# Substitutions in a minibinder against a Hymenobacter protein

The target is a T9SS type A sorting domain-containing protein from Hymenobacter.

Target sequence: MVSGSMSARTALATAAPTASGATKAQAELQLFPNPTTADRIELVLQTASEQPATIRLFDVTGRLMHQETVRLYSGSNQLHLVPAKTLPAGIYQLSVAEFGLSQKLVIK

Starting minibinder: MRRRRRRIRAERNEDGEWVVILSVEEDGRVVHEVWFPFDEFKDMTRDEAIAAALERYERRRKYYEAR

In silico complex, binder last:
């Protein structure tokens, strides 16, 4: 396991020549914790460069619940989202436009 | 000394609901922008929607300005 799995970092894939938003996706998105409460929406964006990021949060009907544009720095960016409107418990989609990233966010 | 400048506008979404957009600029660039969707405030006038968004922005100011 160990030796061979070290290449699991997949530096080649991190160079992002691949399809999942690869043209602009020099970033990774983590939502932690998830599920979470509406007052503890935390995300980490890892990016190679300094640039803006537009974060959108949609409910299951496609209704926009929060949109915020922030400046990212190279490396790890931890963001605490303070939703513009009250988020009832449920399933939401969080996206980051500049990187073509999208993940499900569960509010409990 | 670099100063952030706020701008506010209100638009209607596809459902006819107000969305108030508050932008913060620094050196002519938008460094932070927040959208306040007001689907629960369909009966509001534009000015009322803007005032509500400003109140929400002010209550959250330390979080937004820390960005």
């Amino acid at each position: 396991m160990v030796s061979g799995s070290m290449s699991a970092r997949t530096a080649l894939a991190t160079a992002a020549p691949t399809a999942s938003g690869a043209t602009k996706a020099q970033a990774e998105l983590q939502l932690f914790p998830n599920p979470t409460t509406a007052d503890r929406i935390e995300l980490v964006l890892q990016t190679a460069s300094e640039q803006p990021a537009t974060i959108r949060l949609f409910d299951v009907t496609g209704r926009l619940m929060h949109q915020e544009t922030v400046r990212l720095y190279s490396g790890s960016n931890q963001l605490h989202l303070v939703p513009a409107k009250t988020l009832p418990a449920g399933i939401y989609q969080l996206s980051v436009a500049e990187f073509g990233l999208s993940q499900k966010l569960v509010i409990k | 000394m670099r100063r952030r400048r706020r701008r506010i506008r209100a638009e209607r979404n596809e459902d006819g609901e107000w969305v108030v957009i508050l932008s913060v600029e620094e050196d002519g660039r938008v460094v932070h922008e927040v959208w306040f969707p007001f689907d629960e405030f369909k009966d509001m006038t534009r000015d009322e929607a803007i005032a509500a968004a400003l109140e929400r922005y002010e209550r959250r100011r330390k979080y937004y300005e820390a960005r």

All structures and outcomes described here were computed with a structural model, and none was verified by experiment.

## 1. E17D, W35Q and K42P

This mutant left computed binding about level with the starting design, which remained the current lead. Shortening binder Glu17 to Asp removed its salt bridge with target Arg63. Binder Gln35 gave up the tryptophan's packing against target Leu64 and Gln67 but kept the backbone hydrogen bond to Gln67, which needs no particular side chain. Binder position 42 made no lasting contact either way. The pose shifted, and new contacts from binder Glu40 and Arg56 may have offset the losses.

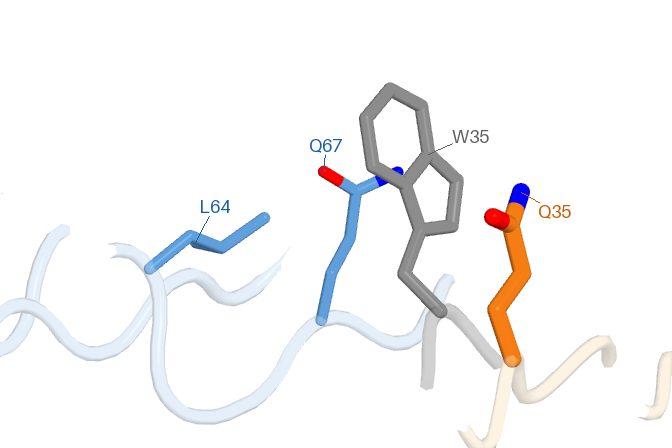
W35Q beside target Leu64 and Gln67, with the old side chain in gray, the new one in orange and target residues in blue. Throughout, dashed lines are the polar contacts of just the one model drawn; only those that persist from model to model count as bonds in the text.

## 2. M1Q, V31L, W35Q and P37F

These substitutions were predicted to stabilize the complex, and the mutant became the current lead. In the binder's third strand, Pro37 had rested against target Met65 and Lys85; in a shifted pose, Phe37 lay against target Leu64, His66 and Gln67. A broad aromatic ring can cover more surface than proline, a plausible but unisolated source of the gain. Binder Gln35 again kept only its backbone bond, Leu31 grazed the target as valine had, and position 1 stayed clear.

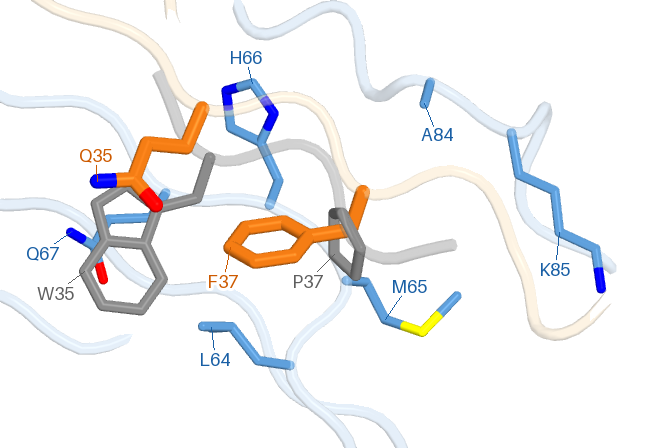
P37F and W35Q with target Leu64, Met65, His66, Gln67, Ala84 and Lys85.

## 3. D15Y, D43G and R60V

Computed binding went up, making this mutant the current lead. On the binder's helix, Arg60 had formed a salt bridge with target Glu68 and touched Val82. Val60 dropped the bridge but nestled against target His80 and Val82, suggesting that a compact hydrophobic group was enough there. Binder loop positions 15 and 43 had no steady contacts before or after. The pose moved again, adding a backbone hydrogen bond from binder Phe37 to target Lys85.

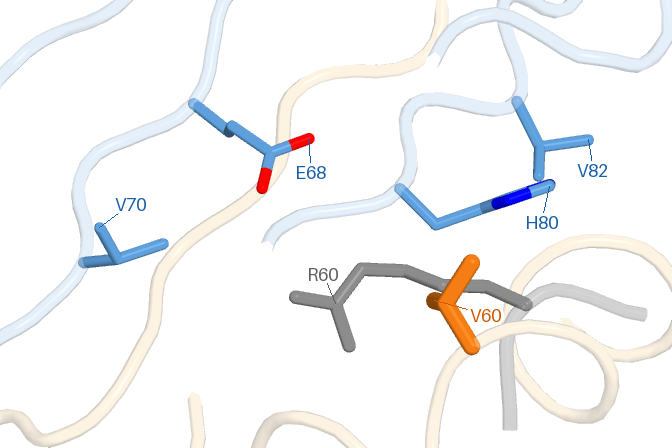
R60V with target Glu68, Val70, His80 and Val82.

## 4. E17G and F38Y

This pair was computed to be highly unfavorable and was dropped. The mutant could not be placed reliably on the target, so only the old contacts offered clues. Binder Glu17 had formed salt bridges with target Arg63 and Lys85, and Phe38 had leaned on target Ala84. Glycine removes the charge and can loosen a strand, while tyrosine adds a hydroxyl that needs room and a partner. Either might have been responsible.

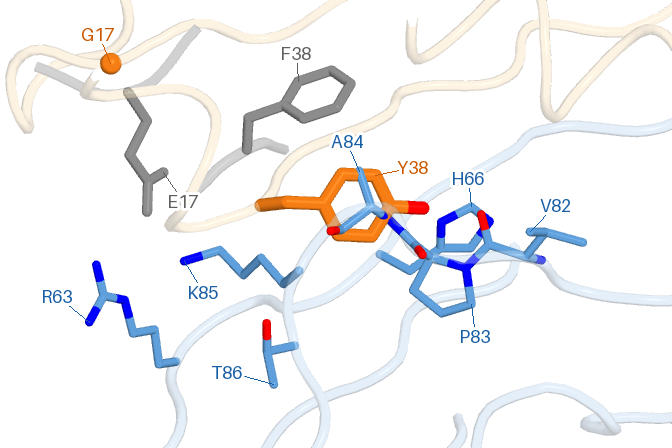
F38Y and E17G laid onto the earlier design's pose, near target Arg63, His66, Ala84 and Lys85.

## 5. E11G, V30L and R61H

The mutant was a better predicted binder and took over as the current lead. The longer Leu30, in the binder's third strand, just reached target Thr69, which valine had not. Binder positions 11 and 61 stayed off the target, while binder Glu17 gained packing against target Lys85. These small changes did not clearly explain the improvement.

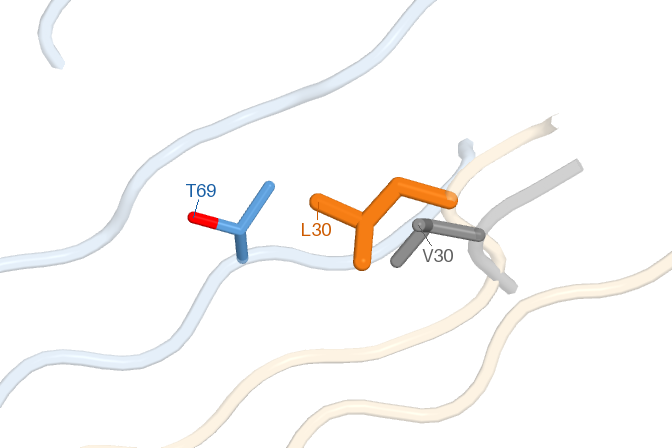
V30L beside target Thr69.

## 6. E17D and F36Y

Together these substitutions were expected to enhance affinity, and both entered the current lead. Binder Asp17 kept the salt bridges to target Arg63 and Lys85, so the shorter acid could reach in this pose, unlike in mutant 1. Binder Tyr36 sat against target His66 and Ala84 just as phenylalanine had. Binder Asp39 lost its hydrogen bonds to target Thr86, and the contacts left the gain unexplained.

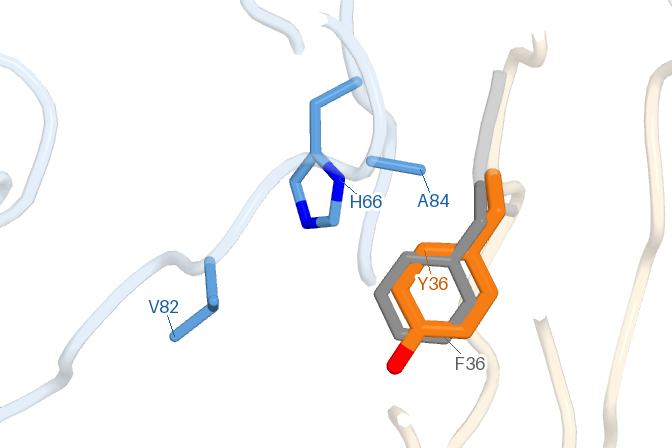
F36Y with target His66, Val82 and Ala84.

## 7. R2H, L22V and Y57H

Computed binding went down, and the current lead was retained. None of these binder positions, in a loop, the second strand and the helix respectively, held a contact with the target before or after. Binder Tyr36 nevertheless lost its packing with target His66, hinting at an indirect effect through the binder's own fold.

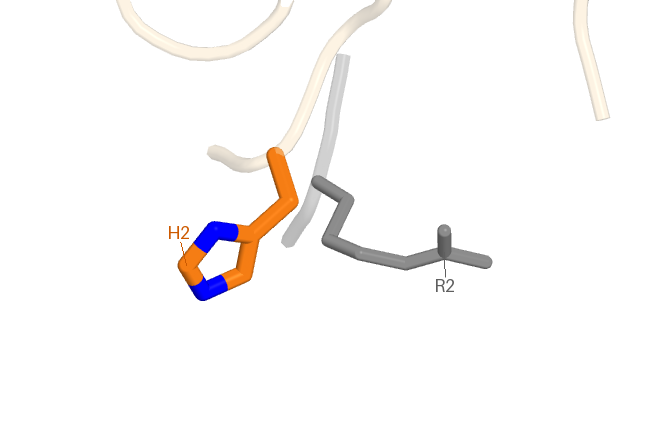
R2H, with no target residue close enough to be drawn.

## 8. L22V and S23A

Predicted affinity was essentially unchanged, so neither substitution was adopted. Both positions lay in the binder's second strand and made no target contact with either side chain. Since L22V was tolerated here, the decline in mutant 7 more likely involved R2H or Y57H.

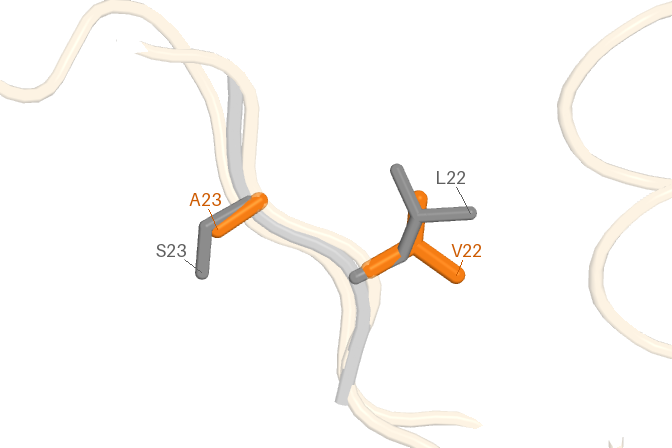
L22V and S23A, with no target residue close enough to be drawn.

## 9. Y15D, D17E and A66V

This combination was predicted to destabilize the complex severely and was discarded. Binder Tyr15 had by now settled against target Arg63, and Asp15 traded that packing for a salt bridge. Binder Glu17 kept the same bridges as Asp17, and binder position 66 stayed out of contact. The contacts gave no clear cause, although an exposed charge pair, which competes with water, may have been a poor substitute for an aromatic ring.

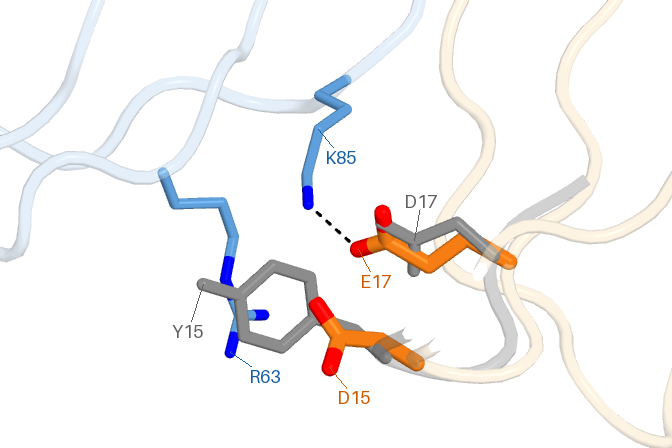
D17E and Y15D with target Arg63 and Lys85.

## 10. S23A, K42P and E65A

The set was computed to be favorable and produced a new current lead. None of the new residues contacted the target, and of the old ones only binder Lys42 had brushed it, at Ala84. The rearrangement came elsewhere: binder Tyr15 left target Arg63 to pack against and hydrogen-bond with target Arg56, which also gained a salt bridge from binder Glu14. Binder Asp17 lost its bridges. S23A and K42P had each appeared in a neutral mutant, so the gain may have depended on E65A or on the combination and its background.

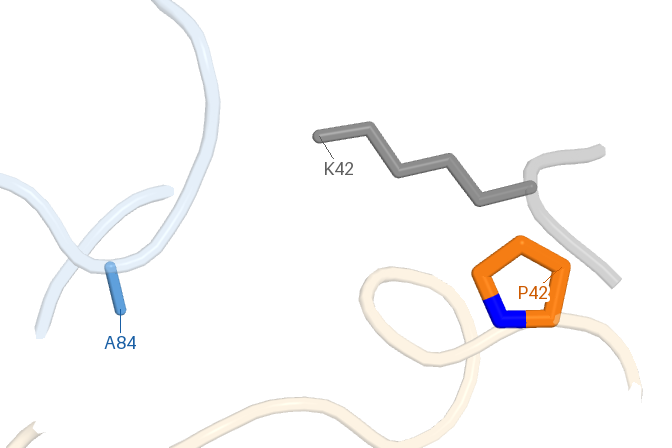
K42P near target Ala84.

## 11. Y15I, R29L, Y36T and E40K

This mutant was a far poorer predicted binder and did not replace the current lead. Binder Tyr15 had covered target Arg56, Phe58 and Leu64; Ile15, lacking both ring and hydroxyl, met only target Arg63. Binder Leu29 lost arginine's salt bridge to target Glu50, though it also removed a positive charge near target Arg71. Binder Lys40 lost glutamate's contact with target Lys85, perhaps through repulsion. Binder Thr36, like tyrosine, merely skimmed target Ala84.

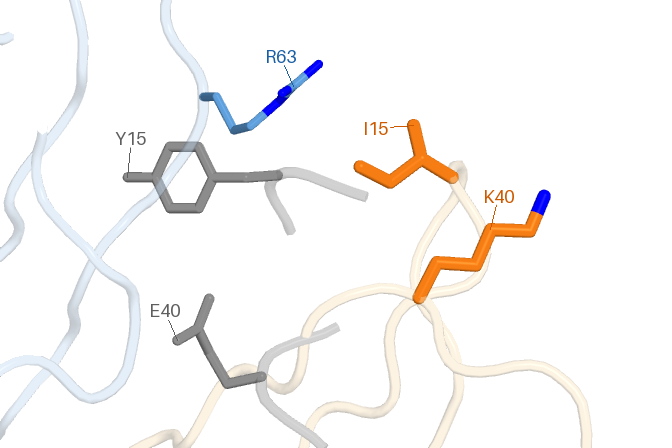
Y15I and E40K near target Arg63, with the old binder laid onto the new pose.

## 12. Y15Q, R29W and R56F

These changes were expected to reduce affinity and were not kept. Binder Gln15 held on to target Leu64 alone, and Trp29 gave up the bridge to target Glu50 for a glancing contact with Arg71. Binder Arg56 had hydrogen-bonded to the backbone of target Pro83 and Ala84. Phe56 lay against target Val82, Pro83 and Ala84, but its ring could not donate such bonds. The added packing apparently did not repay the combined losses.

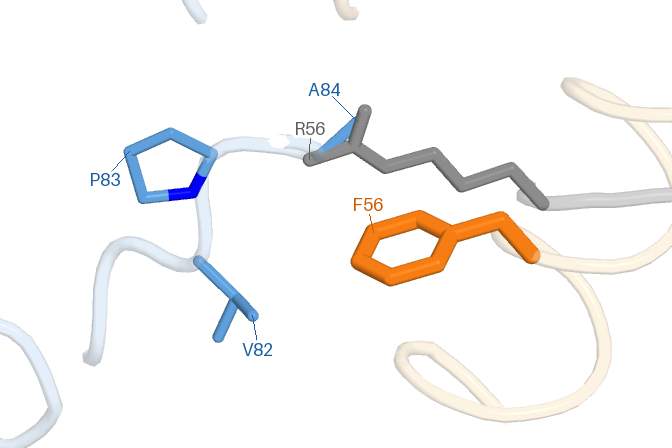
Binder substitution R56F with target Val82, Pro83 and Ala84.

## 13. Y15D, F37T and A49V

Computed binding fell sharply, leaving the current lead in place. Binder Phe37 had spanned target Leu64, Met65, Ala84 and Lys85, whereas the small Thr37 held none of them. Binder Asp15 also lost contact, and the bridge from binder Glu14 to target Arg56 disappeared. Binder position 49 was uninvolved in contacts. Removing both aromatic rings probably uncovered too much surface, though their shares could not be separated.

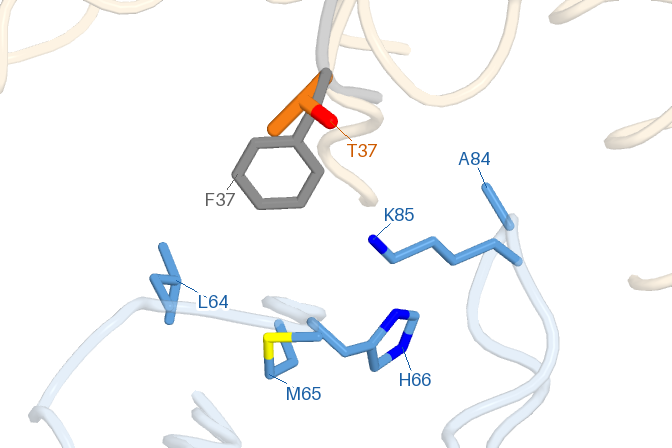
F37T with target Leu64, Met65, His66, Ala84 and Lys85.

## 14. E14L, E33L, Y36Q and F37Q

The mutant was computed to be strongly unfavorable and was set aside. Binder Gln37 only skirted the patch that phenylalanine had covered, and Leu14 could not form the salt bridge to target Arg56. As the pose shifted, binder Tyr15 slid from target Arg56 and Phe58 to Arg63, suggesting that its placement relied on neighboring contacts. Binder Leu33 preserved the backbone bond to target Thr69, and position 36 remained marginal.

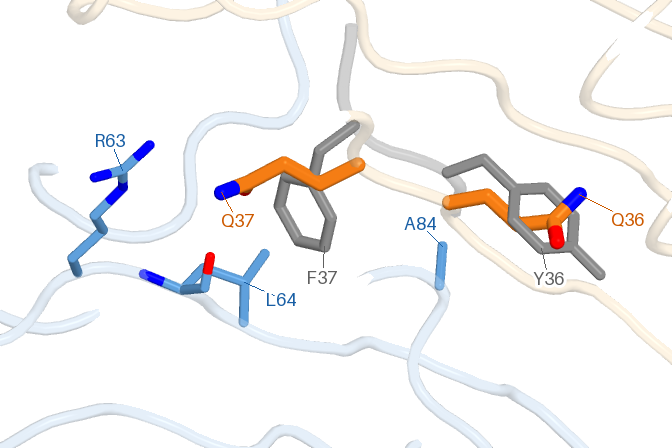
F37Q and Y36Q near target Arg63, Leu64 and Ala84, with the old binder laid onto the new pose.

## 15. Y15D, L30V and F37S

A large loss of affinity was predicted, and the current lead stood. In a shifted pose, binder Ser37 made only faint contact with target Ala84, and Asp15 with target Arg63. Binder Val30 lost leucine's packing on target Thr69 and its hydrogen bond to Arg71. New salt bridges from binder Asp17 and Asp39 to target Arg63 evidently did not compensate.

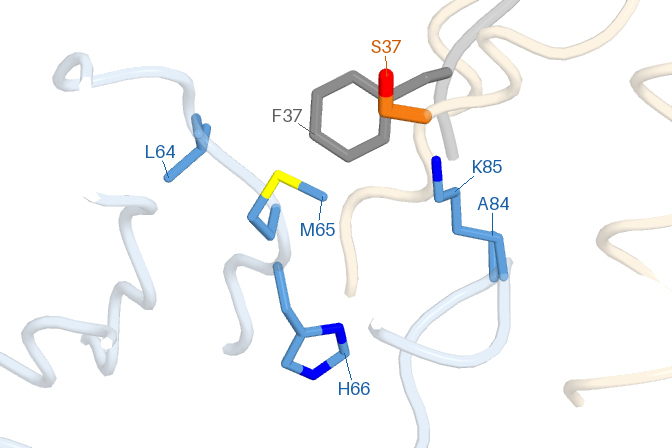
F37S with target Leu64, Met65, His66, Ala84 and Lys85.

## 16. Y15N, E33H, F37Y and D39K

These substitutions were predicted to destabilize the complex greatly and were rejected. No trustworthy arrangement emerged, so the new contacts were unknown. Binder Asn15 lacked tyrosine's ring, and Lys39 put a positive charge where aspartate had paired with target Lys85. Binder position 33 had bonded only through its backbone. With so much changed, the result could not show whether Tyr37 alone would be tolerated.

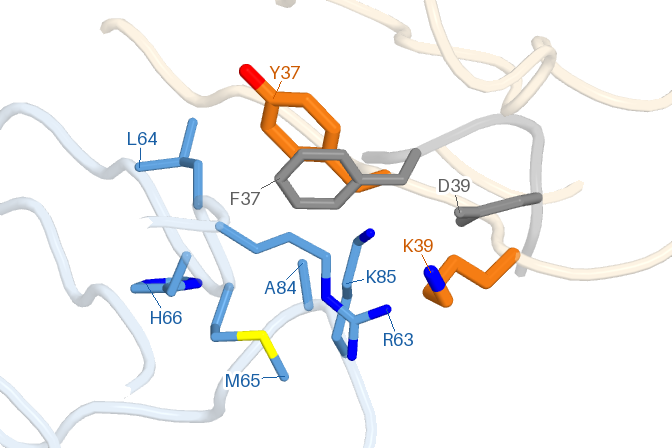
F37Y and D39K laid onto the earlier design's pose, near target Arg63, Leu64, Met65, His66, Ala84 and Lys85.

## The resulting design and what the target favors

Mutant 10 was the best design overall, carrying the substitutions of mutants 2, 3, 5, 6 and 10. It was a far better predicted binder than the start, with a confidently modelled interface.

Its sequence: QRRRRRRIRAGRNEYGDWVVILAVEEDGRLLHEVQYFFDEFPGMTRDEAIAAALERYERVHKYYAAR

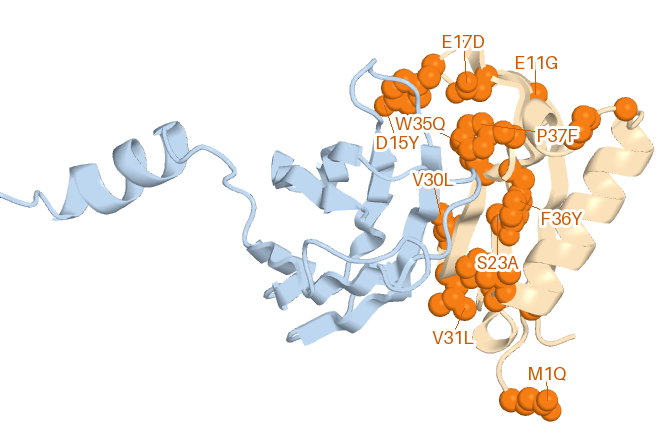
The whole complex, with the target in pale blue, the binder in pale orange and side chains that differ from the start as orange spheres.

The predictions favor a binder whose third strand pairs with the target's, through backbone hydrogen bonds from Leu31, Glu33 and Gln35 to target Arg71, Thr69 and Gln67. Along that strand, binder Leu30 adds packing against target Thr69, and His32 and Val34 against target Glu68.

They also favor aromatic rings at binder positions 15 and 37: tyrosine over target Arg56, Phe58 and Leu64, and phenylalanine across target Leu64, Met65, Ala84 and Lys85. Every mutant that replaced either had lower computed binding, although always alongside other substitutions.

Around these, the preferred design has acids at binder positions 14, 39 and 40 facing target Arg56 and Lys85, and arginine at 29 for target Glu50. Its helix supplies a hydrogen-bond donor at 56 for the target backbone at Pro83 and Ala84, and a small hydrophobic side chain at 60 against target Val82. The predictions argue against small or non-aromatic residues at 15 and 37, positive charges facing target Lys85, and assuming that positions away from the interface can be changed freely.